# Mutating a minibinder against Holliday junction endonuclease

The target is Holliday junction endonuclease.

Target sequence: MNYLGIDPGKSGALATILENGTVELFGFSEDTYKESLSYLQGTECRCCLERVGAMPGQGVTSMFKFGENFGFIQGLLAAYSIPYELVTPQKWKKEFQVTGDKNSSIAVCRRLFPDVFLRRTDRCRKDDDGYAEALLMAEYARRKL

Starting minibinder: QLSESELRDEILELRFIAMAIRHAAKAADRGEVDEDLHRVYVPDGERARLLRAALEALRERARRRRRR

Backbone model:
């Protein structure tokens, strides 16, 4: 069984935990998502895709672009026959006792996956909460889905 | 001796490793240090060490090319 966690959005990330414990983690890219998910076609997968609603203060253009990205991700999952559940942040964060603090997800992820590097780019000095949350959602899929 | 299931997992791991190496090599050729990193962690300690060394060498090459 392979487990996927997806933090949607242009700044989002995809995490995959293989049965043997191998972890793949990377930021959103249409081509990279297509390639990675195509390799998982025909394998037994469980995927946690974060359910995100409209956010107060977002502009119409920003919300539309998020919807395009969210639809693209779901379209890939459907096209490759990868079963997934839409899971609210409240539900998966409750599993890990993650608070609303950005650093809470990173701290939990560092404890559960101490060898997984969470910096988004070579020049970043801070761990990325999107990487951490994608990885925790993959772990959520392993525990609950 | 690997089971059929274990062979499938090995193939997937190798595909992910190949993606990570290809992405790091392309970034190195362009001197791009600000691209999102493609992370792969493998449980086999020797394979993990070799992969880490290869990816770091490619990232160092990208950093040097950017300084030109």
């Amino acid at each position: 069984m392979n487990y996927l966690g997806i933090d949607p959005g242009k700044s989002g990330a995809l995490a995959t935990i293989l049965e043997n414990g191998t972890v793949e983690l990377f930021g959103f890219s249409e081509d990279t998502y297509k390639e990675s998910l195509s390799y998982l076609q025909g394998t037994e997968c469980r995927c946690c895709l974060e359910r995100v609603g409209a956010m107060p203060g977002q502009g119409v253009t920003s919300m539309f672009k998020f919807g395009e990205n969210f639809g693209f991700i779901q379209g890939l999952l459907a096209a490759y026959s990868i079963p997934y559940e839409l899971v609210t942040p409240q539900k998966w964060k409750k599993e890990f006792q993650v608070t609303g603090d950005k650093n809470s997800s990173i701290a939990v992820c560092r404890r559960l996956f101490p060898d997984v590097f969470l910096r988004r780019t070579d020049r970043c000095r801070k761990d990325d909460d999107g990487y951490a949350e994608a990885l925790l959602m993959a772990e959520y899929a392993r525990r609950k889905l | 001796q690997l089971s059929e299931s274990e062979l499938r997992d090995e193939i997937l791991e190798l595909r992910f490793i190949a993606m990570a190496i290809r992405h790091a090599a392309k970034a190195a050729d362009r001197g791009e240090v600000d691209e999102d990193l493609h992370r792969v962690y493998v449980p086999d300690g020797e394979r993990a060490r070799l992969l880490r060394a290869a990816l770091e060498a490619l990232r160092e090459r990208a950093r040097r090319r950017r300084r030109r």

Every structure and outcome here is a computer prediction, and binding was never measured.

## 1. Y41H

How does Y41H, in the binder's strand, compare with the reference, the best design so far and for now the starting sequence? It is predicted to bind far more weakly. Y41 makes a backbone hydrogen bond with target V23 and rests against D115 and V116. Histidine may be too short to cover this patch, but the mutant cannot be placed reliably, so its contacts are unknown.

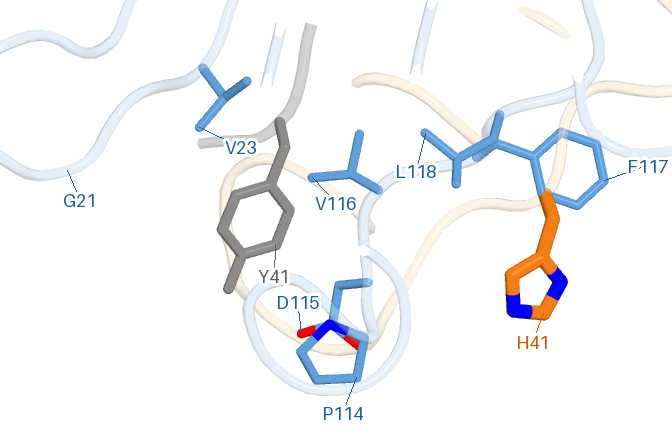
Y41H, laid onto the reference pose near target V23, D115 and V116, with the old side chain gray, the new one orange and target residues blue. Each close-up shows one of several predicted models, with close polar atoms joined by dashes; only those that persist from model to model count as bonds in the text.

## 2. M19K

What does M19K do in the binder's first helix? Predicted binding is essentially unchanged, and the reference stands. Like methionine, lysine lies along target E35, S36 and Y39, and it adds a salt bridge to E24 and a hydrogen bond to S36. Losses elsewhere, including binder V33's hold on target D122 and R123, may cancel these gains.

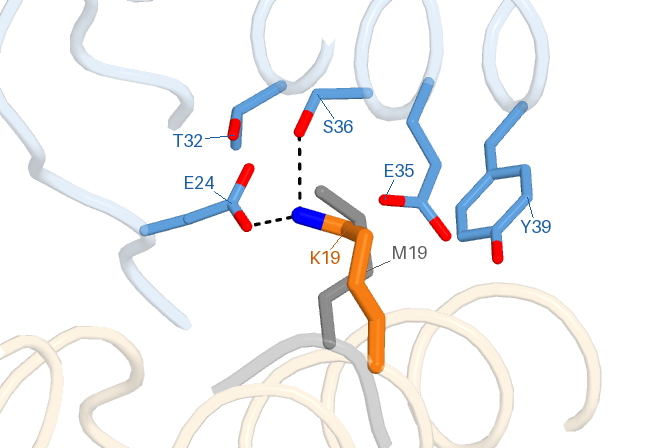
M19K with target E24, E35, S36 and Y39.

## 3. R59K

Does R59K, in the second helix, matter? The calculation disfavors it, so R59 stays. Arginine only grazes target D122, whereas lysine forms a salt bridge with it. However, binder V33 loses target D122 and R123, and binder D36 loses target G27. The new charge pair may come at the loop's expense.

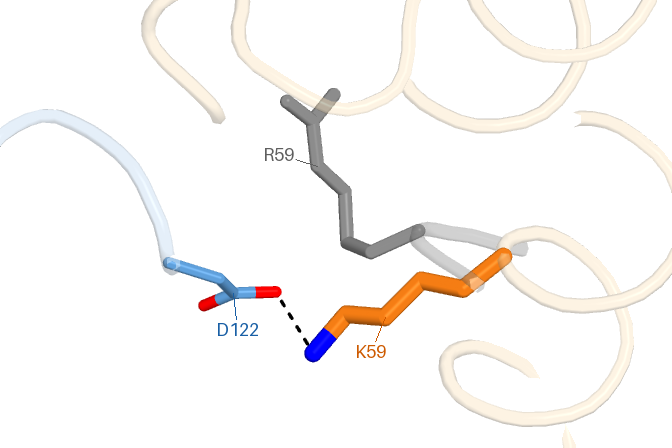
R59K with target D122.

## 4. D9S

What follows from D9S in the first helix? This mutant is predicted to bind more tightly and becomes the reference. D9 sits at the fringe of target E19, another acid. Serine settles against target N20, and binder S5 gains a hydrogen bond to E19. Removing a negative charge plausibly lets the helix approach this loop more comfortably.

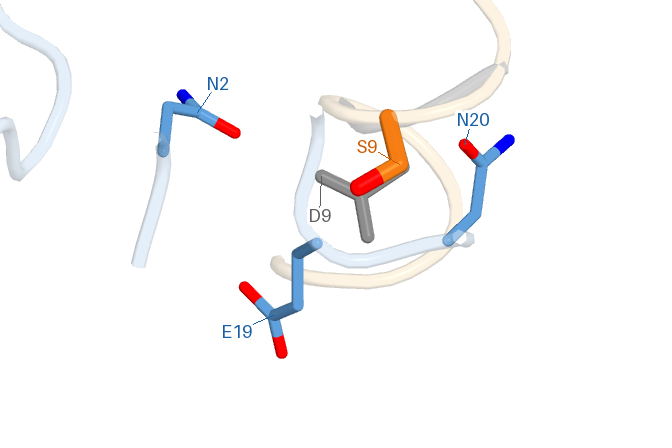
D9S with target E19 and N20.

## 5. M19R

How does M19R fare in the first helix? It is expected to be a weaker binder and is dropped. Arginine keeps methionine's contacts and bridges to target E24, as lysine did, so charge alone is an unlikely culprit. The binder's loop also rearranges: E35 pairs with target R123, while V33 and D34 let go of it and D36 leaves target G27. That shift may explain the cost.

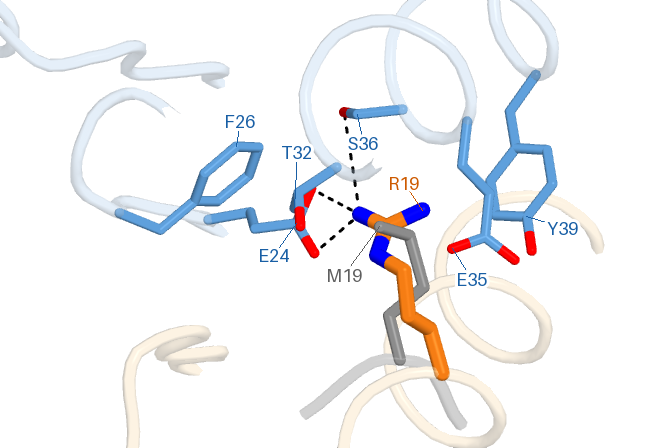
M19R with target E24, E35, S36 and Y39.

## 6. S5Y and F16V

What happens when the first helix takes both S5Y and F16V? The pair is predicted to impair binding and is not kept. Y5 preserves the hydrogen bond to target E19 and also leans on it. F16 spans target T16, L18, E24 and Y39, but valine reaches only E24. Underfilling this site is the likely problem, though neither mutation is tested alone.

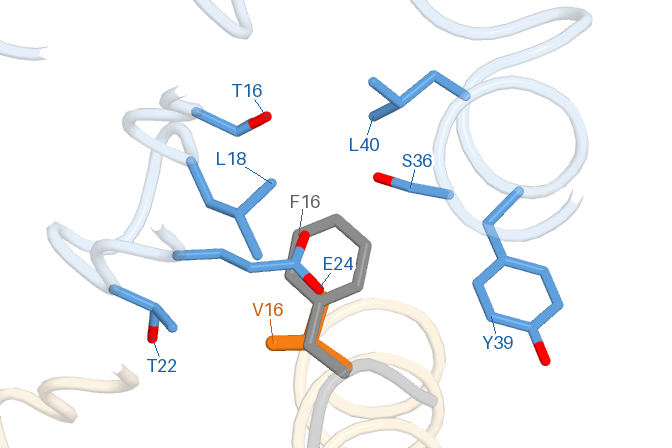
F16V with target T16, L18, E24 and Y39.

## 7. A54I

What is the effect of A54I in the second helix? The mutant is predicted to bind more weakly, and A54 is retained. Neither side chain makes lasting contact with the target, so the contacts offer no explanation. Bulky, branched isoleucine might suit the binder's own helix less well.

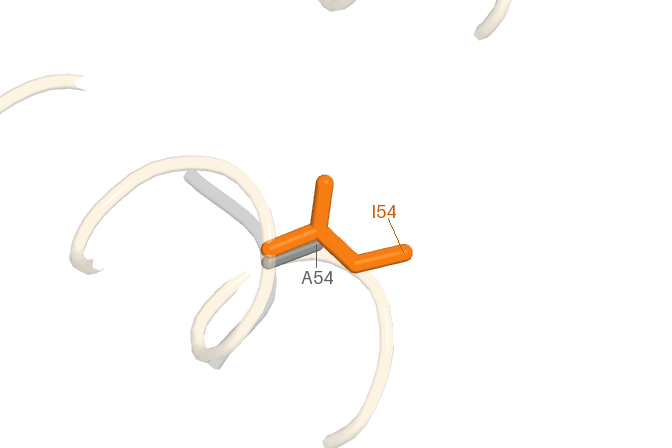
A54I, with no target residue close enough to draw.

## 8. R63A

What does R63A do in the same helix? It is disfavored by the calculation and set aside. R63 forms a salt bridge with target D122, which alanine cannot reach. Binder D34 gains contacts with target T121 and R123, but neighboring loop residues lose others. The arginine probably helps secure this target loop.

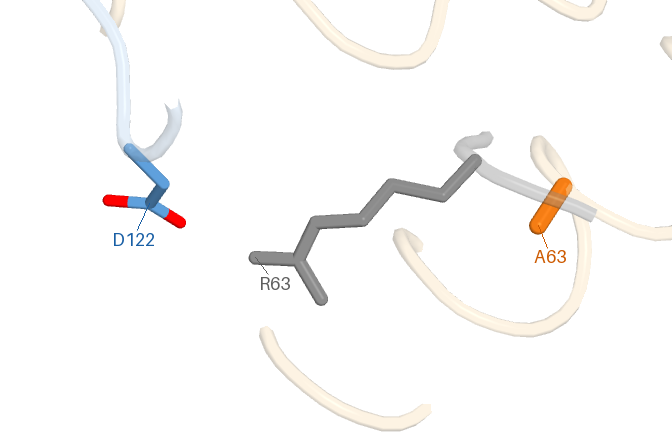
R63A with target D122.

## 9. I11P and D36P

How does the binder respond to I11P in its first helix and D36P in its loop? It is expected to be a much weaker binder, and both are discarded. P36 still touches target R120 but loses aspartate's salt bridge there and its contact with G27. Position 11 stays off the interface, yet proline tends to break helices, and nearby S5, S9 and E13 all lose target contacts. Either mutation could be responsible.

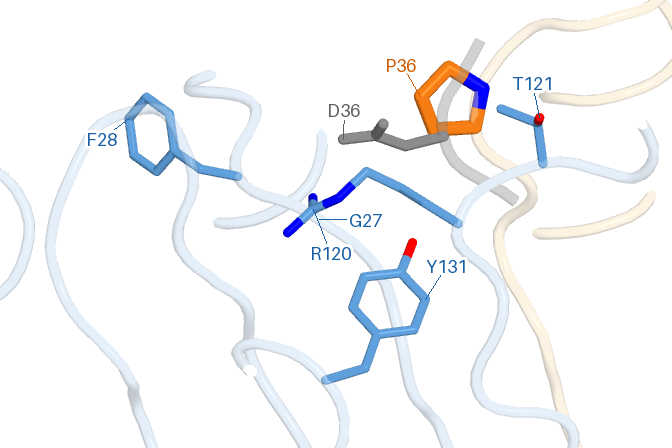
D36P with target G27 and R120.

## 10. R39H and G45P

What comes of R39H in the strand with G45P in the second helix? Together they are predicted to improve binding, and both join D9S in the reference. H39 keeps arginine's hydrogen bonds to the backbone of target L25 and R119, gives up the one to F117, and nestles against F117 and Y131. A compact ring may suit these aromatic neighbors. Position 45 remains away from the target, but proline could stiffen the start of its helix, so the credit cannot be divided.

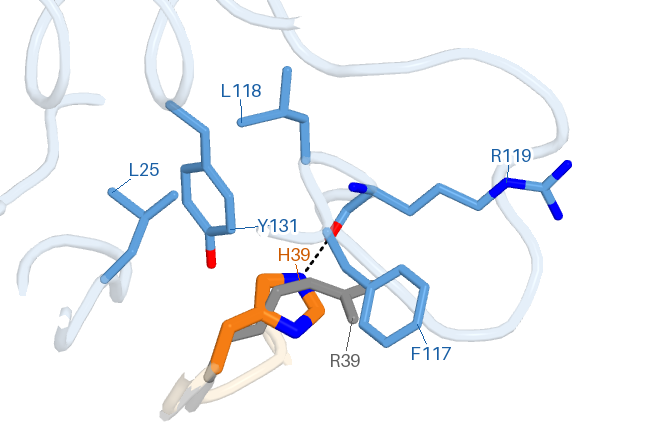
R39H with target L25, F117, R119 and Y131.

## 11. V40I and R59A

What about V40I in the strand together with R59A in the second helix? The calculation strongly disfavors this mutant, leaving the reference intact. V40 skims target T22, V23 and E24, while isoleucine presses on T22. Position 59 remains marginal to target D122. Binder Y41 loses its packing against target V23, and binder P43 leaves target G21. The extra bulk may unseat the strand, though R59A could also contribute.

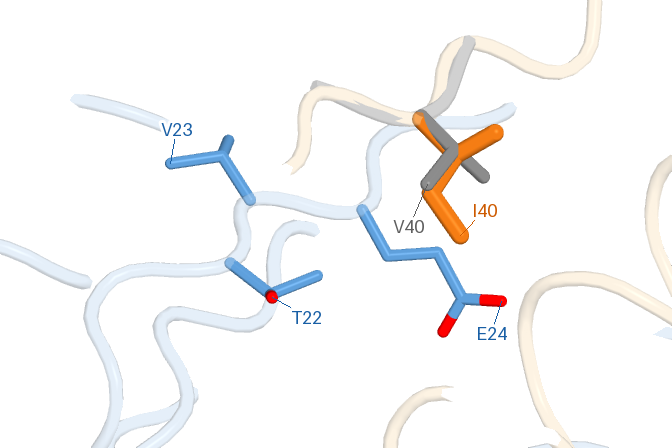
V40I with target T22, V23 and E24.

## 12. D36A

What does D36A do by itself in the loop? It is predicted to bind far more weakly, so D36 stays. Aspartate fits against target G27 and R120 and forms a salt bridge with the latter, whereas alanine hardly reaches the target. With no other contacts changing, this suggests that the acid is a key anchor.

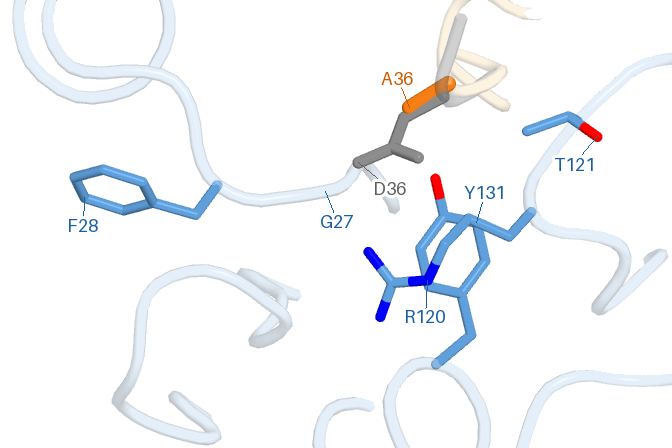
D36A with target G27 and R120.

## 13. E13A and E35L

How do E13A in the first helix and E35L in the loop fare together? They are predicted to impair binding severely and are not adopted. A13 still touches target T22 but cannot make glutamate's hydrogen bonds to N20 and T22. Binder position 35 stays peripheral, although its neighbors V33 and D34 lose target R123. Either set of losses may matter.

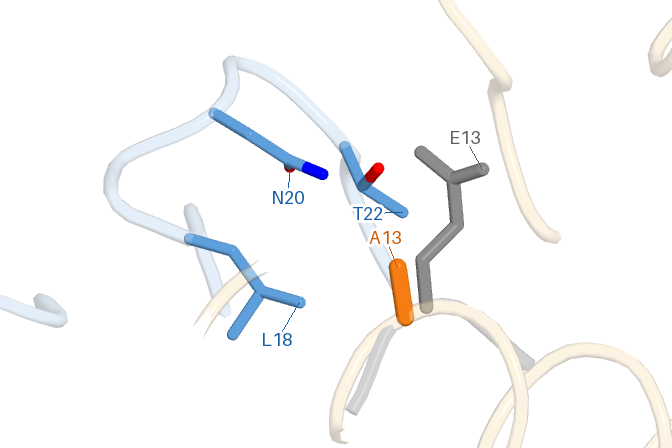
E13A with target N20 and T22.

## 14. R66E

What does the charge reversal R66E do near the binder's C-terminus? The calculation shows no real difference, and R66 remains. Arginine sits near the like charge of target R123, and glutamate turns this into a salt bridge. Perhaps a charge pair at an exposed helix end is too well screened by water to count for much.

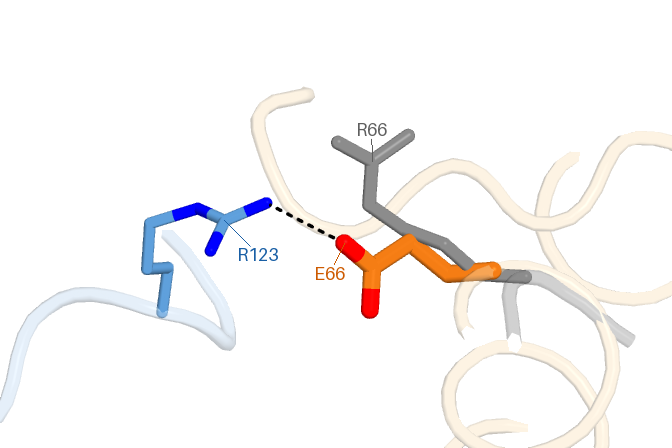
R66E with target R123.

## 15. E13N and D36S

What results from E13N in the first helix with D36S in the loop? A much weaker binder is expected, and the reference holds. N13 hydrogen-bonds to target E24 instead of N20 and T22. Binder S36 gives up the salt bridge to target R120 for hydrogen bonds with G27 and T32, and the whole binder shifts. The new bonds apparently cannot replace the old anchors, though the two effects cannot be separated.

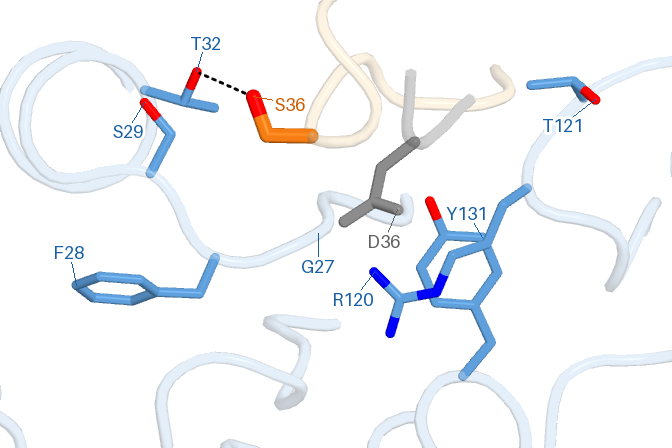
D36S with target G27, S29, T32 and R120.

## 16. E35D and L37M

How do the loop mutations E35D and L37M affect the design? Predicted binding stays about level, and neither is carried forward. Binder position 35 remains at the edge of the interface. M37 keeps leucine's hydrogen bonds to target R120 and Y131 and extends its contacts from R120 and T121 to R119 and D122. Those bonds use the binder's backbone, which may explain the tolerance.

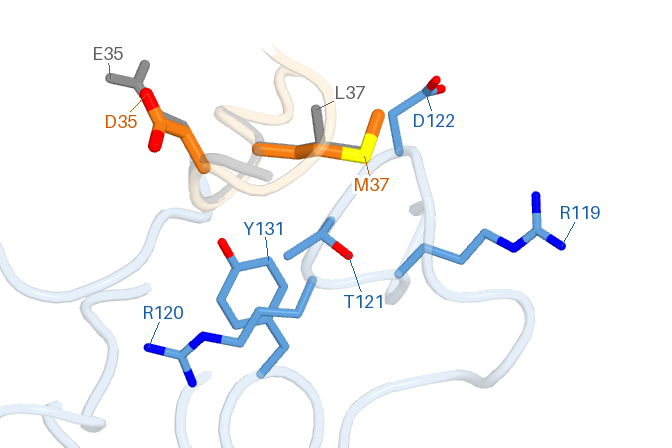
L37M and E35D with target R119 through D122 and Y131.

## 17. M19F and H38Q

What happens with M19F in the first helix and H38Q in the loop? The pair is strongly disfavored by the calculation and is dropped. F19 keeps methionine's contacts and adds target T32. Q38 retains the hydrogen bond to target E24 and the contact with F26, but no longer fits snugly against E24. Binder D36 also leaves target G27. These modest changes do not clearly account for so large an effect.

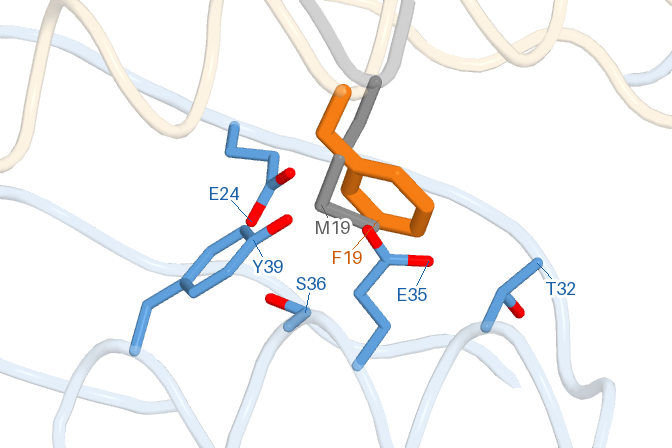
M19F with target T32, E35, S36 and Y39.

## 18. Y41R

What does Y41R do in the strand? It is predicted to bind about as tightly as the reference, which keeps Y41. Arginine preserves the backbone pairing with target V23 and the contacts with V23, D115 and V116. It adds a salt bridge to D115 and a hydrogen bond to G21, while binder P43 loses G21. Alongside Y41H, this suggests that reach matters more than a ring.

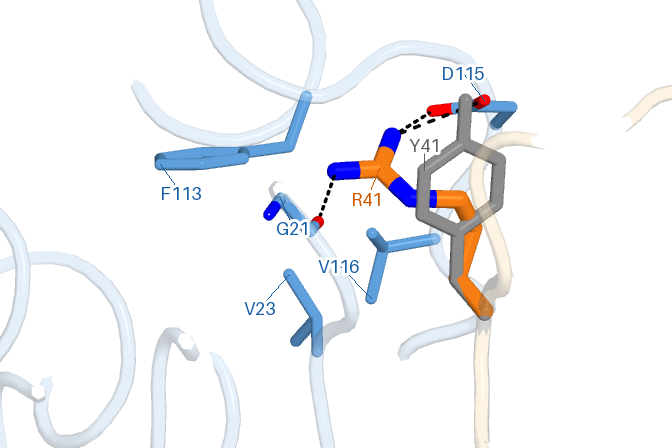
Y41R with target G21, V23, D115 and V116.

## 19. F16M

How does F16M fare in the first helix? The calculation favors neither version, so F16 stays. Methionine covers target T16, L18 and E24 just as phenylalanine does. Given valine's shorter reach, a large nonpolar side chain seems sufficient, aromatic or not.

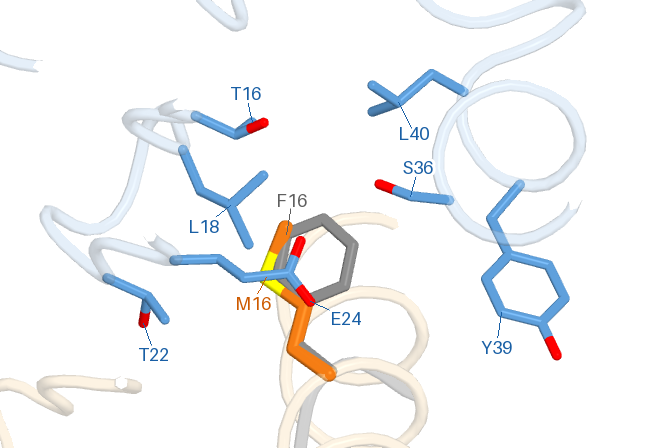
F16M with target T16, L18 and E24.

## What this target wants from a binder

The best design carries D9S, R39H and G45P and is predicted to bind far more tightly than the starting sequence.

Final minibinder: QLSESELRSEILELRFIAMAIRHAAKAADRGEVDEDLHHVYVPDPERARLLRAALEALRERARRRRRR

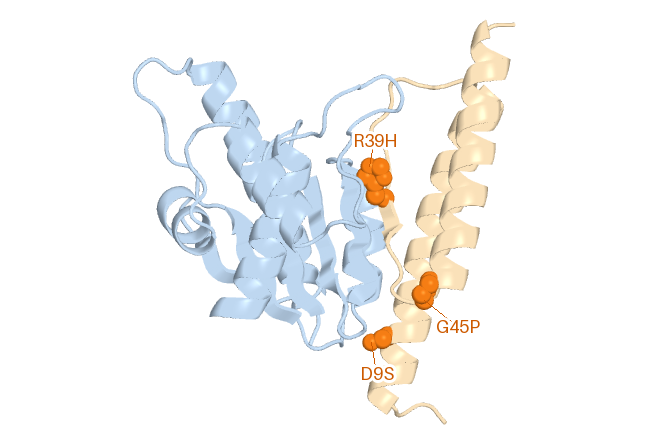
The final complex, with the target pale blue, the binder pale orange and the side chains that differ from the start as orange spheres.

In the binder's first helix, the predictions favor large nonpolar side chains at 12, 16 and 19, covering the surface around target L18 and Y39, although lysine is tolerated at 19. Position 9 does better with neutral serine than with an acid beside target E19. E13 hydrogen-bonds to target N20 and T22, and both double mutants that replace it are strongly disfavored.

In the loop and strand, the clearest preference is for binder D36 opposite target R120. Backbone hydrogen bonds from binder positions 37, 39 and 41 hold target R120, L25 and V23, respectively. The calculation accepts leucine or methionine at 37 and a long side chain at 41, and favors H39 in combination with P45. In the second helix, it favors keeping R63 against target D122.

The predictions argue against shortening the side chains at 16, 36, 41 or 63, and probably against proline in mid-helix. They also give no reason to add salt bridges for their own sake: those introduced at 19, 41, 59 and 66 bring no predicted gain.